Nanobody substitutions against HypA

The target is the hydrogenase maturation factor HypA from Planctomycetota.

Target sequence: MHEAAVAENIIDAVIAQAPKKGGRVIRVVISCGQMNAVNDEAMEFAFDAAAEGTICKGAKLKIKHIPLKAKCKLCGKKFNYDLYDPCCPKCAKSDFEIGEDAPLLLEEIEFEEKR

Starting nanobody, numbered sequentially rather than by an antibody scheme: QVQLVESGGGLVQAGGSLRLSCAASGRTDSISYMGWFRQAQGKEREFVATIVWSSGATYYTNSVKGRFTISRDDATNTVYLQMNSLKPEDTAIYYCAATEVPTGPPFDLSAIEYYWGQGTQVTVSS

Modelled complex:
């Protein structure tokens, strides 16, 4: 459901960037943070489905997961926030600052090279 | 900030033709592409055709290729959909859409802006 909407947005964005002389899309790269994360398998499935009948058919989707950075208020240790263990890895306290989570970005579109 | 006004819908017999038009007004200099979507009763809205504003490239859904032609008039900021060889399956409300896609990539997918007209009914009788 979330992944299906993201896939359609990706296709729309790729169409807007299509070169005048055409060309197929080879690869699309997106990135997401922790709070807006996509499931890789579901996202790839939704992308392949949305790409049918478009210049994106057969294109590879690459998904980057950007870690959410944190800093312990007690000892100053910088670490990646872990949803399953939300504490400082050095002092085991739960008093830390969380940085800004990465947005859901369209990072790159690779079009087939033309002669 | 973009207003879209459709016209040209109506009732037509199978095999007939209609031409839809969509006039854009307001801040039209930021539009990336314009196009047409349609929604049949009880179905989700589906893509029909689009034209990329900067390049003039056109794209169509498979079911309308060879029958429908999208075109534009830069002087009037108007997009047309010439619909030939109409079938009862083409019956739907047709919506004009305009999309602003940020310069890039990279850009945040939530920054894509969509504008819609109010729709025009196309009915194809058998």
């Amino acid at each position: 459901m979330h992944e299906a909407a993201v896939a359609e947005n990706i296709i729309d964005a790729v169409i807007a960037q299509a070169p005048k002389k055409g060309g197929r899309v080879i690869r699309v790269v997106i990135s997401c943070g922790q709070m807006n994360a996509v499931n890789d398998e579901a996202m790839e499935f939704a992308f392949d489905a949305a790409a049918e009948g478009t210049i994106c058919k057969g294109a590879k989707l690459k998904i980057k997961h950007i870690p959410l950075k944190a800093k312990c208020k007690l000892c100053g240790k910088k670490f990646n926030y872990d949803l399953y263990d939300p504490c400082c890895p050095k002092c085991a306290k739960s008093d830390f600052e969380i940085g800004e989570d990465a947005p859901l970005l369209l990072e790159e579109i690779e079009f087939e090279e033309k002669r | 900030q973009v207003q879209l006004v459709e016209s040209g819908g109506g009732l037509v017999q199978a095999g007939g033709s209609l031409r839809l038009s969509c006039a854009a007004s307001g801040r039209t200099d930021s539009i990336s592409y314009m196009g047409w979507f349609r929604q049949a009763q009880g179905k989700e809205r589906e893509f029909v055709a689009t034209i990329v504003w900067s390049s003039g490239a056109t794209y169509y859904t498979n079911s309308v290729k060879g029958r429908f032609t999208i075109s534009r008039d830069d002087a009037t900021n108007t997009v047309y959909l010439q619909m030939n060889s109409l079938k009862p399956e083409d019956t739907a409300i047709y919506y004009c859409a305009a999309t602003e896609v940020p310069t890039g990539p990279p850009f945040d997918l939530s920054a894509i802006e969509y504008y819609w007209g109010q729709g025009t009914q196309v009915t194809v009788s058998s």

All structures here, and all calls on whether a substitution helps, hurts or preserves binding, are computed rather than measured.

Step 1. Leu109Tyr changes a CDR3 leucine that rests against the target's Asn9, Ile10, Leu104 and Leu106 and shares a backbone hydrogen bond with Leu104. Here's my read on the prediction: probably a loss in affinity, so the starting design remains the parent. The variant has no reliable pose, but I suspect tyrosine is too bulky and polar for this largely aliphatic site.

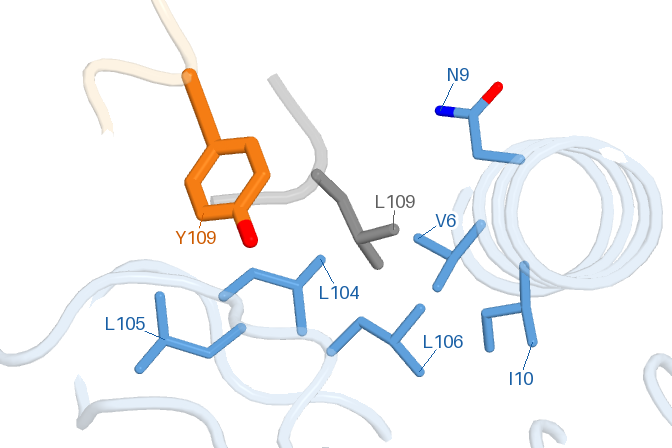
Leu109Tyr is overlaid on the parent's pose near target Asn9, Ile10, Leu104 and Leu106, with the old side chain gray, the new one orange and target residues blue. The close-ups each come from a single predicted structure, whose polar contacts are dashed; the text counts only contacts that most of the models share.

Step 2. Ser32Ile in CDR1 and Pro102Val in CDR3 come together. The serine only grazes the target's Ala16, and the proline its Gln17. Predicted binding deteriorates, and both are dropped. With no trustworthy pose and two simultaneous substitutions, neither can be singled out.

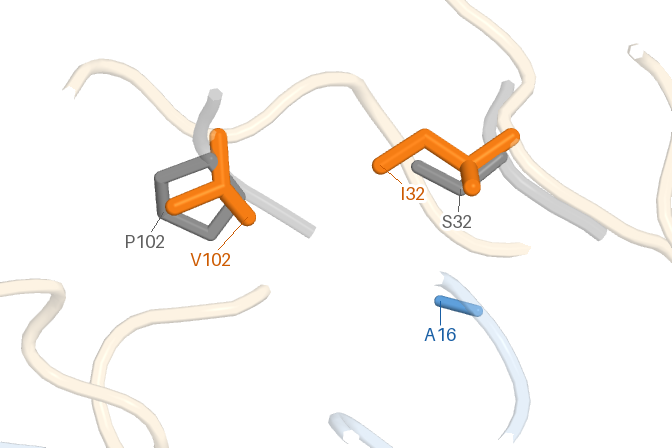
Ser32Ile and Pro102Val are overlaid on the parent's pose, with target Ala16.

Step 3. Pro102Ala alters that same proline alone, at its faint contact with target Gln17. With this substitution, the complex is expected to form less readily, so the proline stays. The model settles on no convincing pose. Such a marginal contact hardly explains the result, but proline restricts the backbone and may help hold CDR3 in shape.

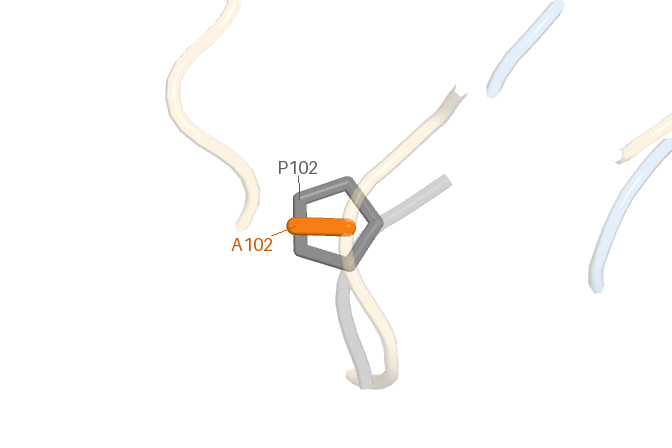
Pro102Ala is shown with no target residue close enough to draw.

Step 4. Phe107Arg replaces a CDR3 ring that lies against the target's Ala13 and Leu106, at a position whose backbone hydrogen-bonds to that of Leu106. The variant is predicted to lose affinity and is set aside. Its placement is too uncertain to read contacts from, though a charged group probably suits these nonpolar neighbors poorly.

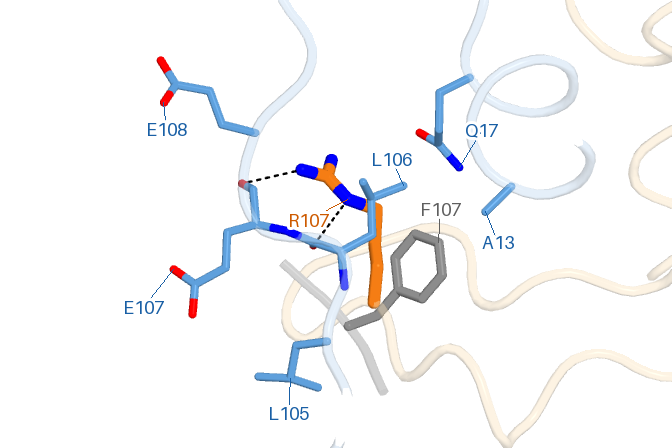
Phe107Arg is shown with target Ala13, Gln17, Leu106 and nearby strand residues.

Step 5. Tyr114Asn shortens a CDR3 residue that hydrogen-bonds to the target's Asn9 and Asp12 and also leans on Asp12. My read from the modelling is a probable gain in affinity, and this becomes the parent. The asparagine only brushes Asp12, but contacts shift elsewhere. The binder's Ser55 gains a hydrogen bond to the backbone of target Ala18, its Thr99 meets Asp12, and the backbone of its Leu109 bonds to Asn9. Meanwhile, binder Pro105 loses its packing against target Leu106, Glu107 and Ile109. Removing the ring may let the nanobody settle better against the target's helix.

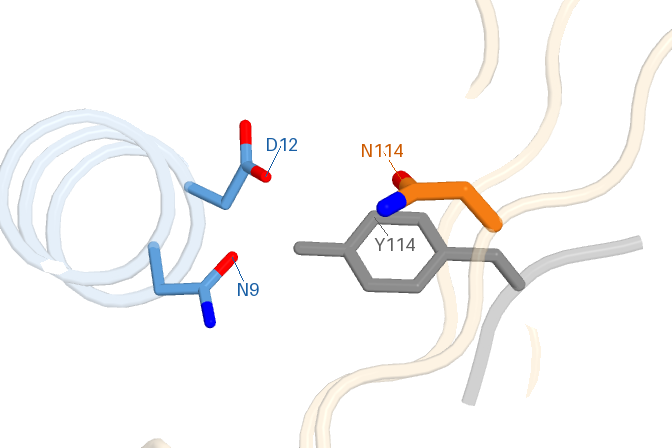
Tyr114Asn is shown with target Asn9 and Asp12.

Step 6. Phe107Ile revisits the binder's phenylalanine, which in this parent touches target Ala13, Gln17 and Leu106 and keeps its backbone bond to Leu106. Computed binding improves, and the isoleucine is carried forward. It has the same partners and the same bond, so the contacts alone don't explain the gain. A smaller, branched hydrophobic side chain may fit better between helix and strand, and isoleucine also favors an extended backbone.

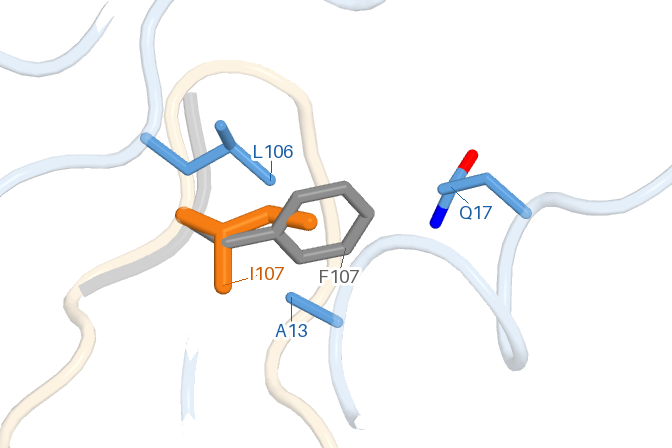
Phe107Ile is shown with target Ala13, Gln17 and Leu106.

Step 7. Pro105Arg changes a CDR3 proline that now only skims the target's Gln17, Leu106 and Glu107. The model suggests the complex will form less readily, so the parent is unchanged. Arginine does hydrogen-bond to Gln17, and binder Pro106 picks up contact with target Glu107. Those additions may not repay the loss of proline's rigidity, since a polar bond near solvent is often worth little.

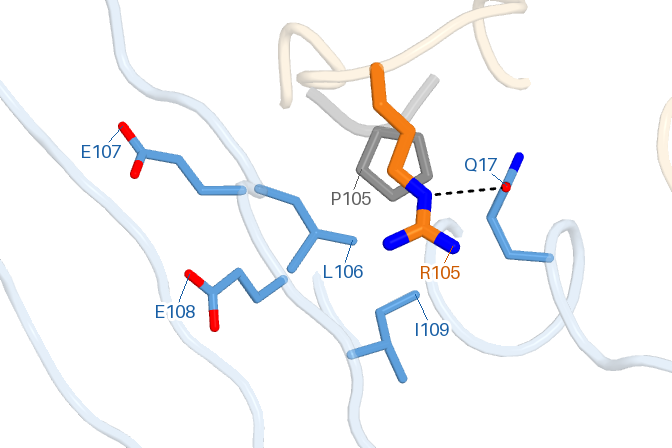
Pro105Arg is shown with target Gln17 and Leu106 through Ile109.

Step 8. Thr99Leu enlarges a CDR3 residue that sits against the target's Asp12. This variant loses predicted affinity and is not kept. Leucine still touches Asp12, and binder Pro105 regains contact with target Ile109, but binder Ile112 loses its own contact with Asp12. My guess is that a larger, purely nonpolar group crowds the space around the carboxylate.

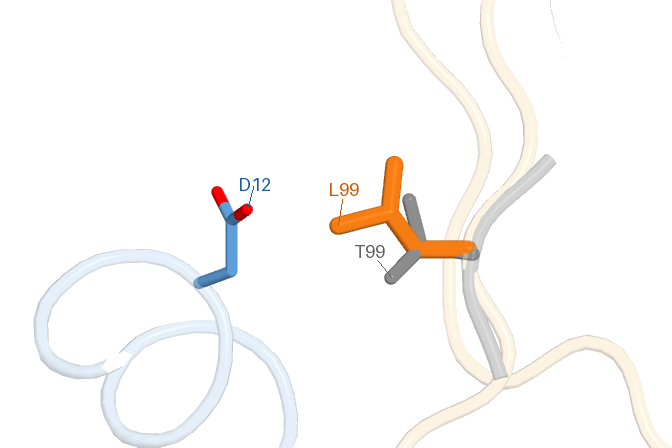
Thr99Leu is shown with target Asp12.

Step 9. Tyr33Leu and Tyr59Leu are made together. In CDR1, Tyr33 hydrogen-bonds to the target's Asp12 and contacts Asp12, Ile15 and Ala16, while in CDR2, Tyr59 lies against target Ala18 and Ile55. I read the prediction as a probable gain in affinity, and the double variant becomes the parent. Leu33 keeps the packing without the hydrogen bond, and Leu59 now touches Ile15 and Ile55. The binder also loses the bond from Ser55 to Ala18 and the contact between Ile112 and Asp12. Better hydrophobic fit around Ile15 could outweigh those losses, but this step can't apportion credit.

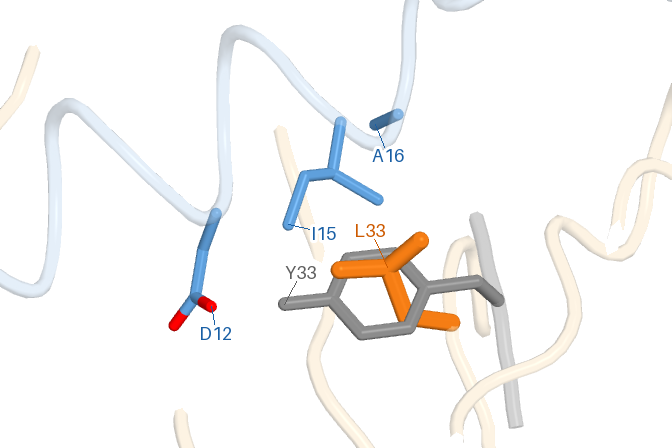
Tyr33Leu is shown with target Asp12, Ile15 and Ala16.

Step 10. Leu109Phe replaces the binder leucine that contacts target Asn9, Ile10, Leu104, Leu105 and Leu106, with its backbone bonded to Asn9 and Leu104. Modelled binding worsens, so the leucine is retained. The ring reaches Val6 and keeps the Leu104 bond but loses Asn9 altogether. Binder Pro105 and Asp108 gain contacts along the target's strand, while binder Leu59, Thr99 and Ile107 lose contact with Ile55, Asp12 and Ala13, respectively. Phenylalanine lacks tyrosine's hydroxyl, so the shared problem is probably the ring, which may push the loop off the helix.

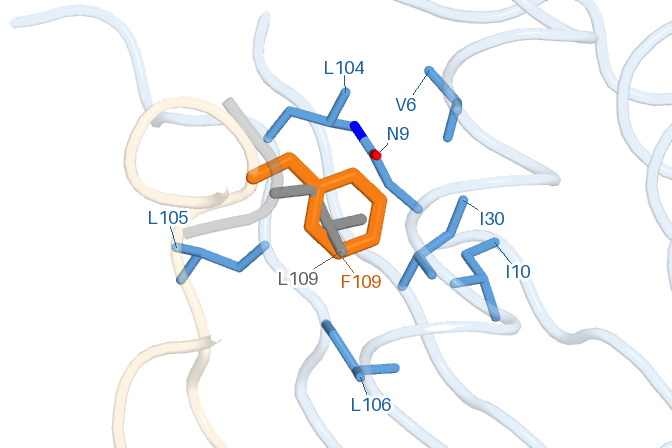
Leu109Phe is shown with target Val6, Asn9, Ile10, Ile30 and Leu104 through Leu106.

Step 11. Leu33Tyr puts tyrosine back in CDR1, where leucine has been resting on the target's Asp12, Ile15 and Ala16. The complex is predicted to form more readily, making this the new parent. Tyrosine keeps those contacts and hydrogen-bonds to both the side chain and backbone of Asp12. The binder's Ser55 bond to Ala18 and Ile112 contact with Asp12 return, and its Ala57 now meets Ala18. A polar group probably suits the aspartate better than leucine does. With position 33 restored, the gain in step 9 can be traced to Tyr59Leu.

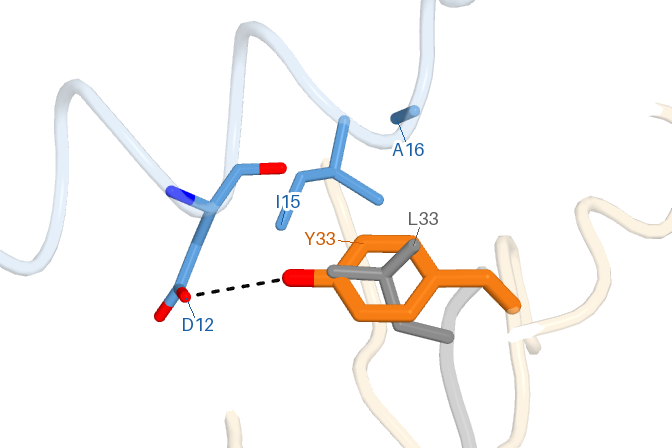
Leu33Tyr is shown with target Asp12, Ile15 and Ala16.

Step 12. Ala57Ser adds a hydroxyl to the CDR2 alanine that touches target Ala18. The variant suffers a large predicted loss of affinity and is discarded. Serine hydrogen-bonds to the backbone of target Pro19, but the Ala18 contact goes, as do the bonds from binder Tyr33 and Ser55 to the backbones of Asp12 and Ala18. The new bond may draw CDR2 out of position, although the size of the effect is hard to explain from contacts alone.

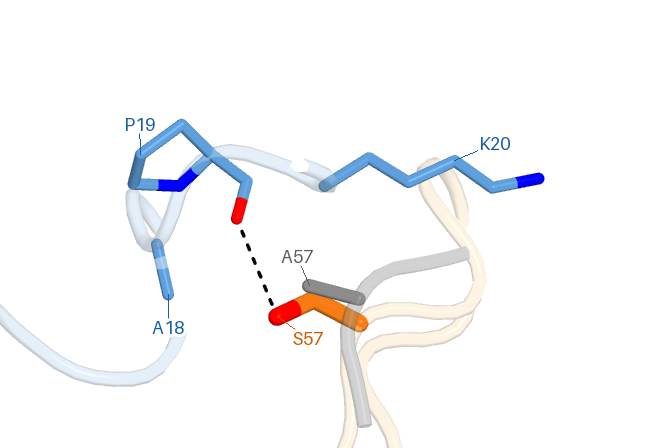
Ala57Ser is shown with target Ala18, Pro19 and Lys20.

Step 13. Ala57Trp puts a large ring at that same contact with target Ala18. My read of the computed result is a probable drop in affinity, so alanine stays. Tryptophan spreads across the target's Ala18, Pro19, Lys20, Gly22 and Ile55, and binder Ser55 reaches Lys20, but binder Leu59 loses Ile15. Extra contact with a loop may be a poor trade for hydrophobic packing on the helix.

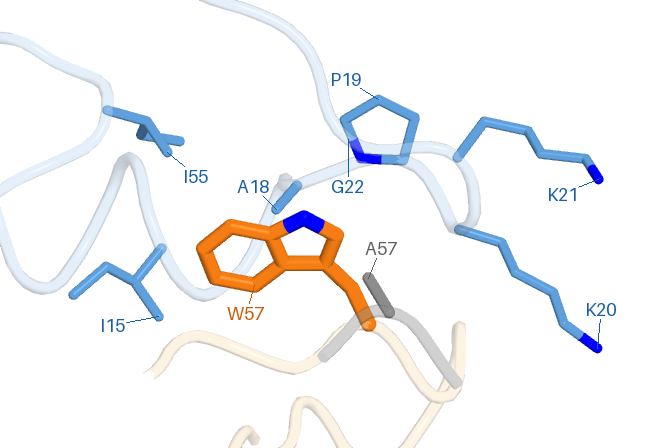
Ala57Trp is shown with target Ile15, Ala18 through Gly22, and Ile55.

Step 14. Ile107Asn swaps the binder isoleucine that contacts target Ala13, Gln17 and Leu106, and pairs with the Leu106 backbone, for an amide of similar size. Predicted binding deteriorates sharply, and the isoleucine is kept. No dependable pose emerges. Taken with the arginine result, this suggests that the position needs a hydrophobic side chain.

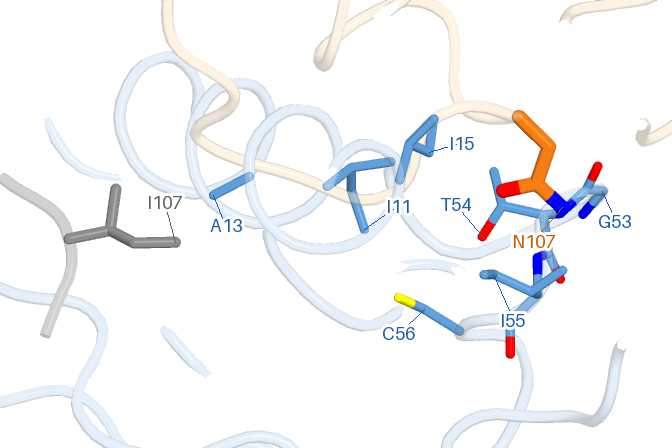
Ile107Asn is overlaid on the parent's pose, with target Ile11, Ala13, Ile15 and Gly53 through Cys56.

Step 15. Tyr33Asn removes the CDR1 tyrosine that hydrogen-bonds to target Asp12 and lies against Asp12, Ile15 and Ala16. The complex is expected to form about as readily, and the parent stands. Asparagine makes only a glancing contact with Ile15, while binder Ser55 gains one with target Pro19. The tyrosine's bonds therefore look dispensable. Perhaps the site tolerates polar residues better than leucine, but the contacts don't account for the tie.

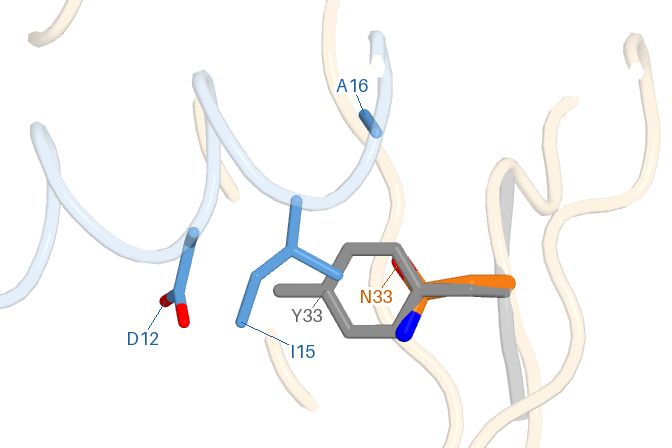
Tyr33Asn is shown with target Asp12, Ile15 and Ala16.

The best design overall comes from step 11 and carries Tyr59Leu, Phe107Ile and Tyr114Asn. It is predicted to bind far better than the starting nanobody, with a confidently modelled interface.

Final sequence: QVQLVESGGGLVQAGGSLRLSCAASGRTDSISYMGWFRQAQGKEREFVATIVWSSGATLYTNSVKGRFTISRDDATNTVYLQMNSLKPEDTAIYYCAATEVPTGPPIDLSAIENYWGQGTQVTVSS

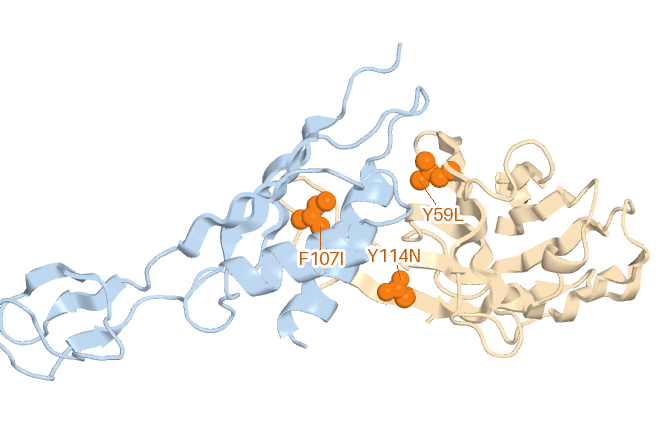
The final complex is shown with the target pale blue, the binder pale orange and side chains that differ from the start as orange spheres.

For this target, the predictions favor a binder that covers the helix from Asn9 to Gln17 and pairs its CDR3 backbone with target Leu104 and Leu106. Binder positions 107 and 109 carry that pairing and do best with aliphatic side chains, isoleucine and leucine respectively. Avoid polar or charged residues at 107 and aromatic rings at 109.

In CDR2, the models favor leucine at 59, joining Val52 against target Ile15, and alanine at 57 against Ala18, where even serine is costly. Around target Asp12, they prefer tyrosine or asparagine at binder position 33, threonine over leucine at 99, and asparagine over tyrosine at 114. Keep the binder's Pro102 and Pro105 despite their sparse contacts, and be wary of adding bulk or a hydrogen bond that disturbs the existing fit.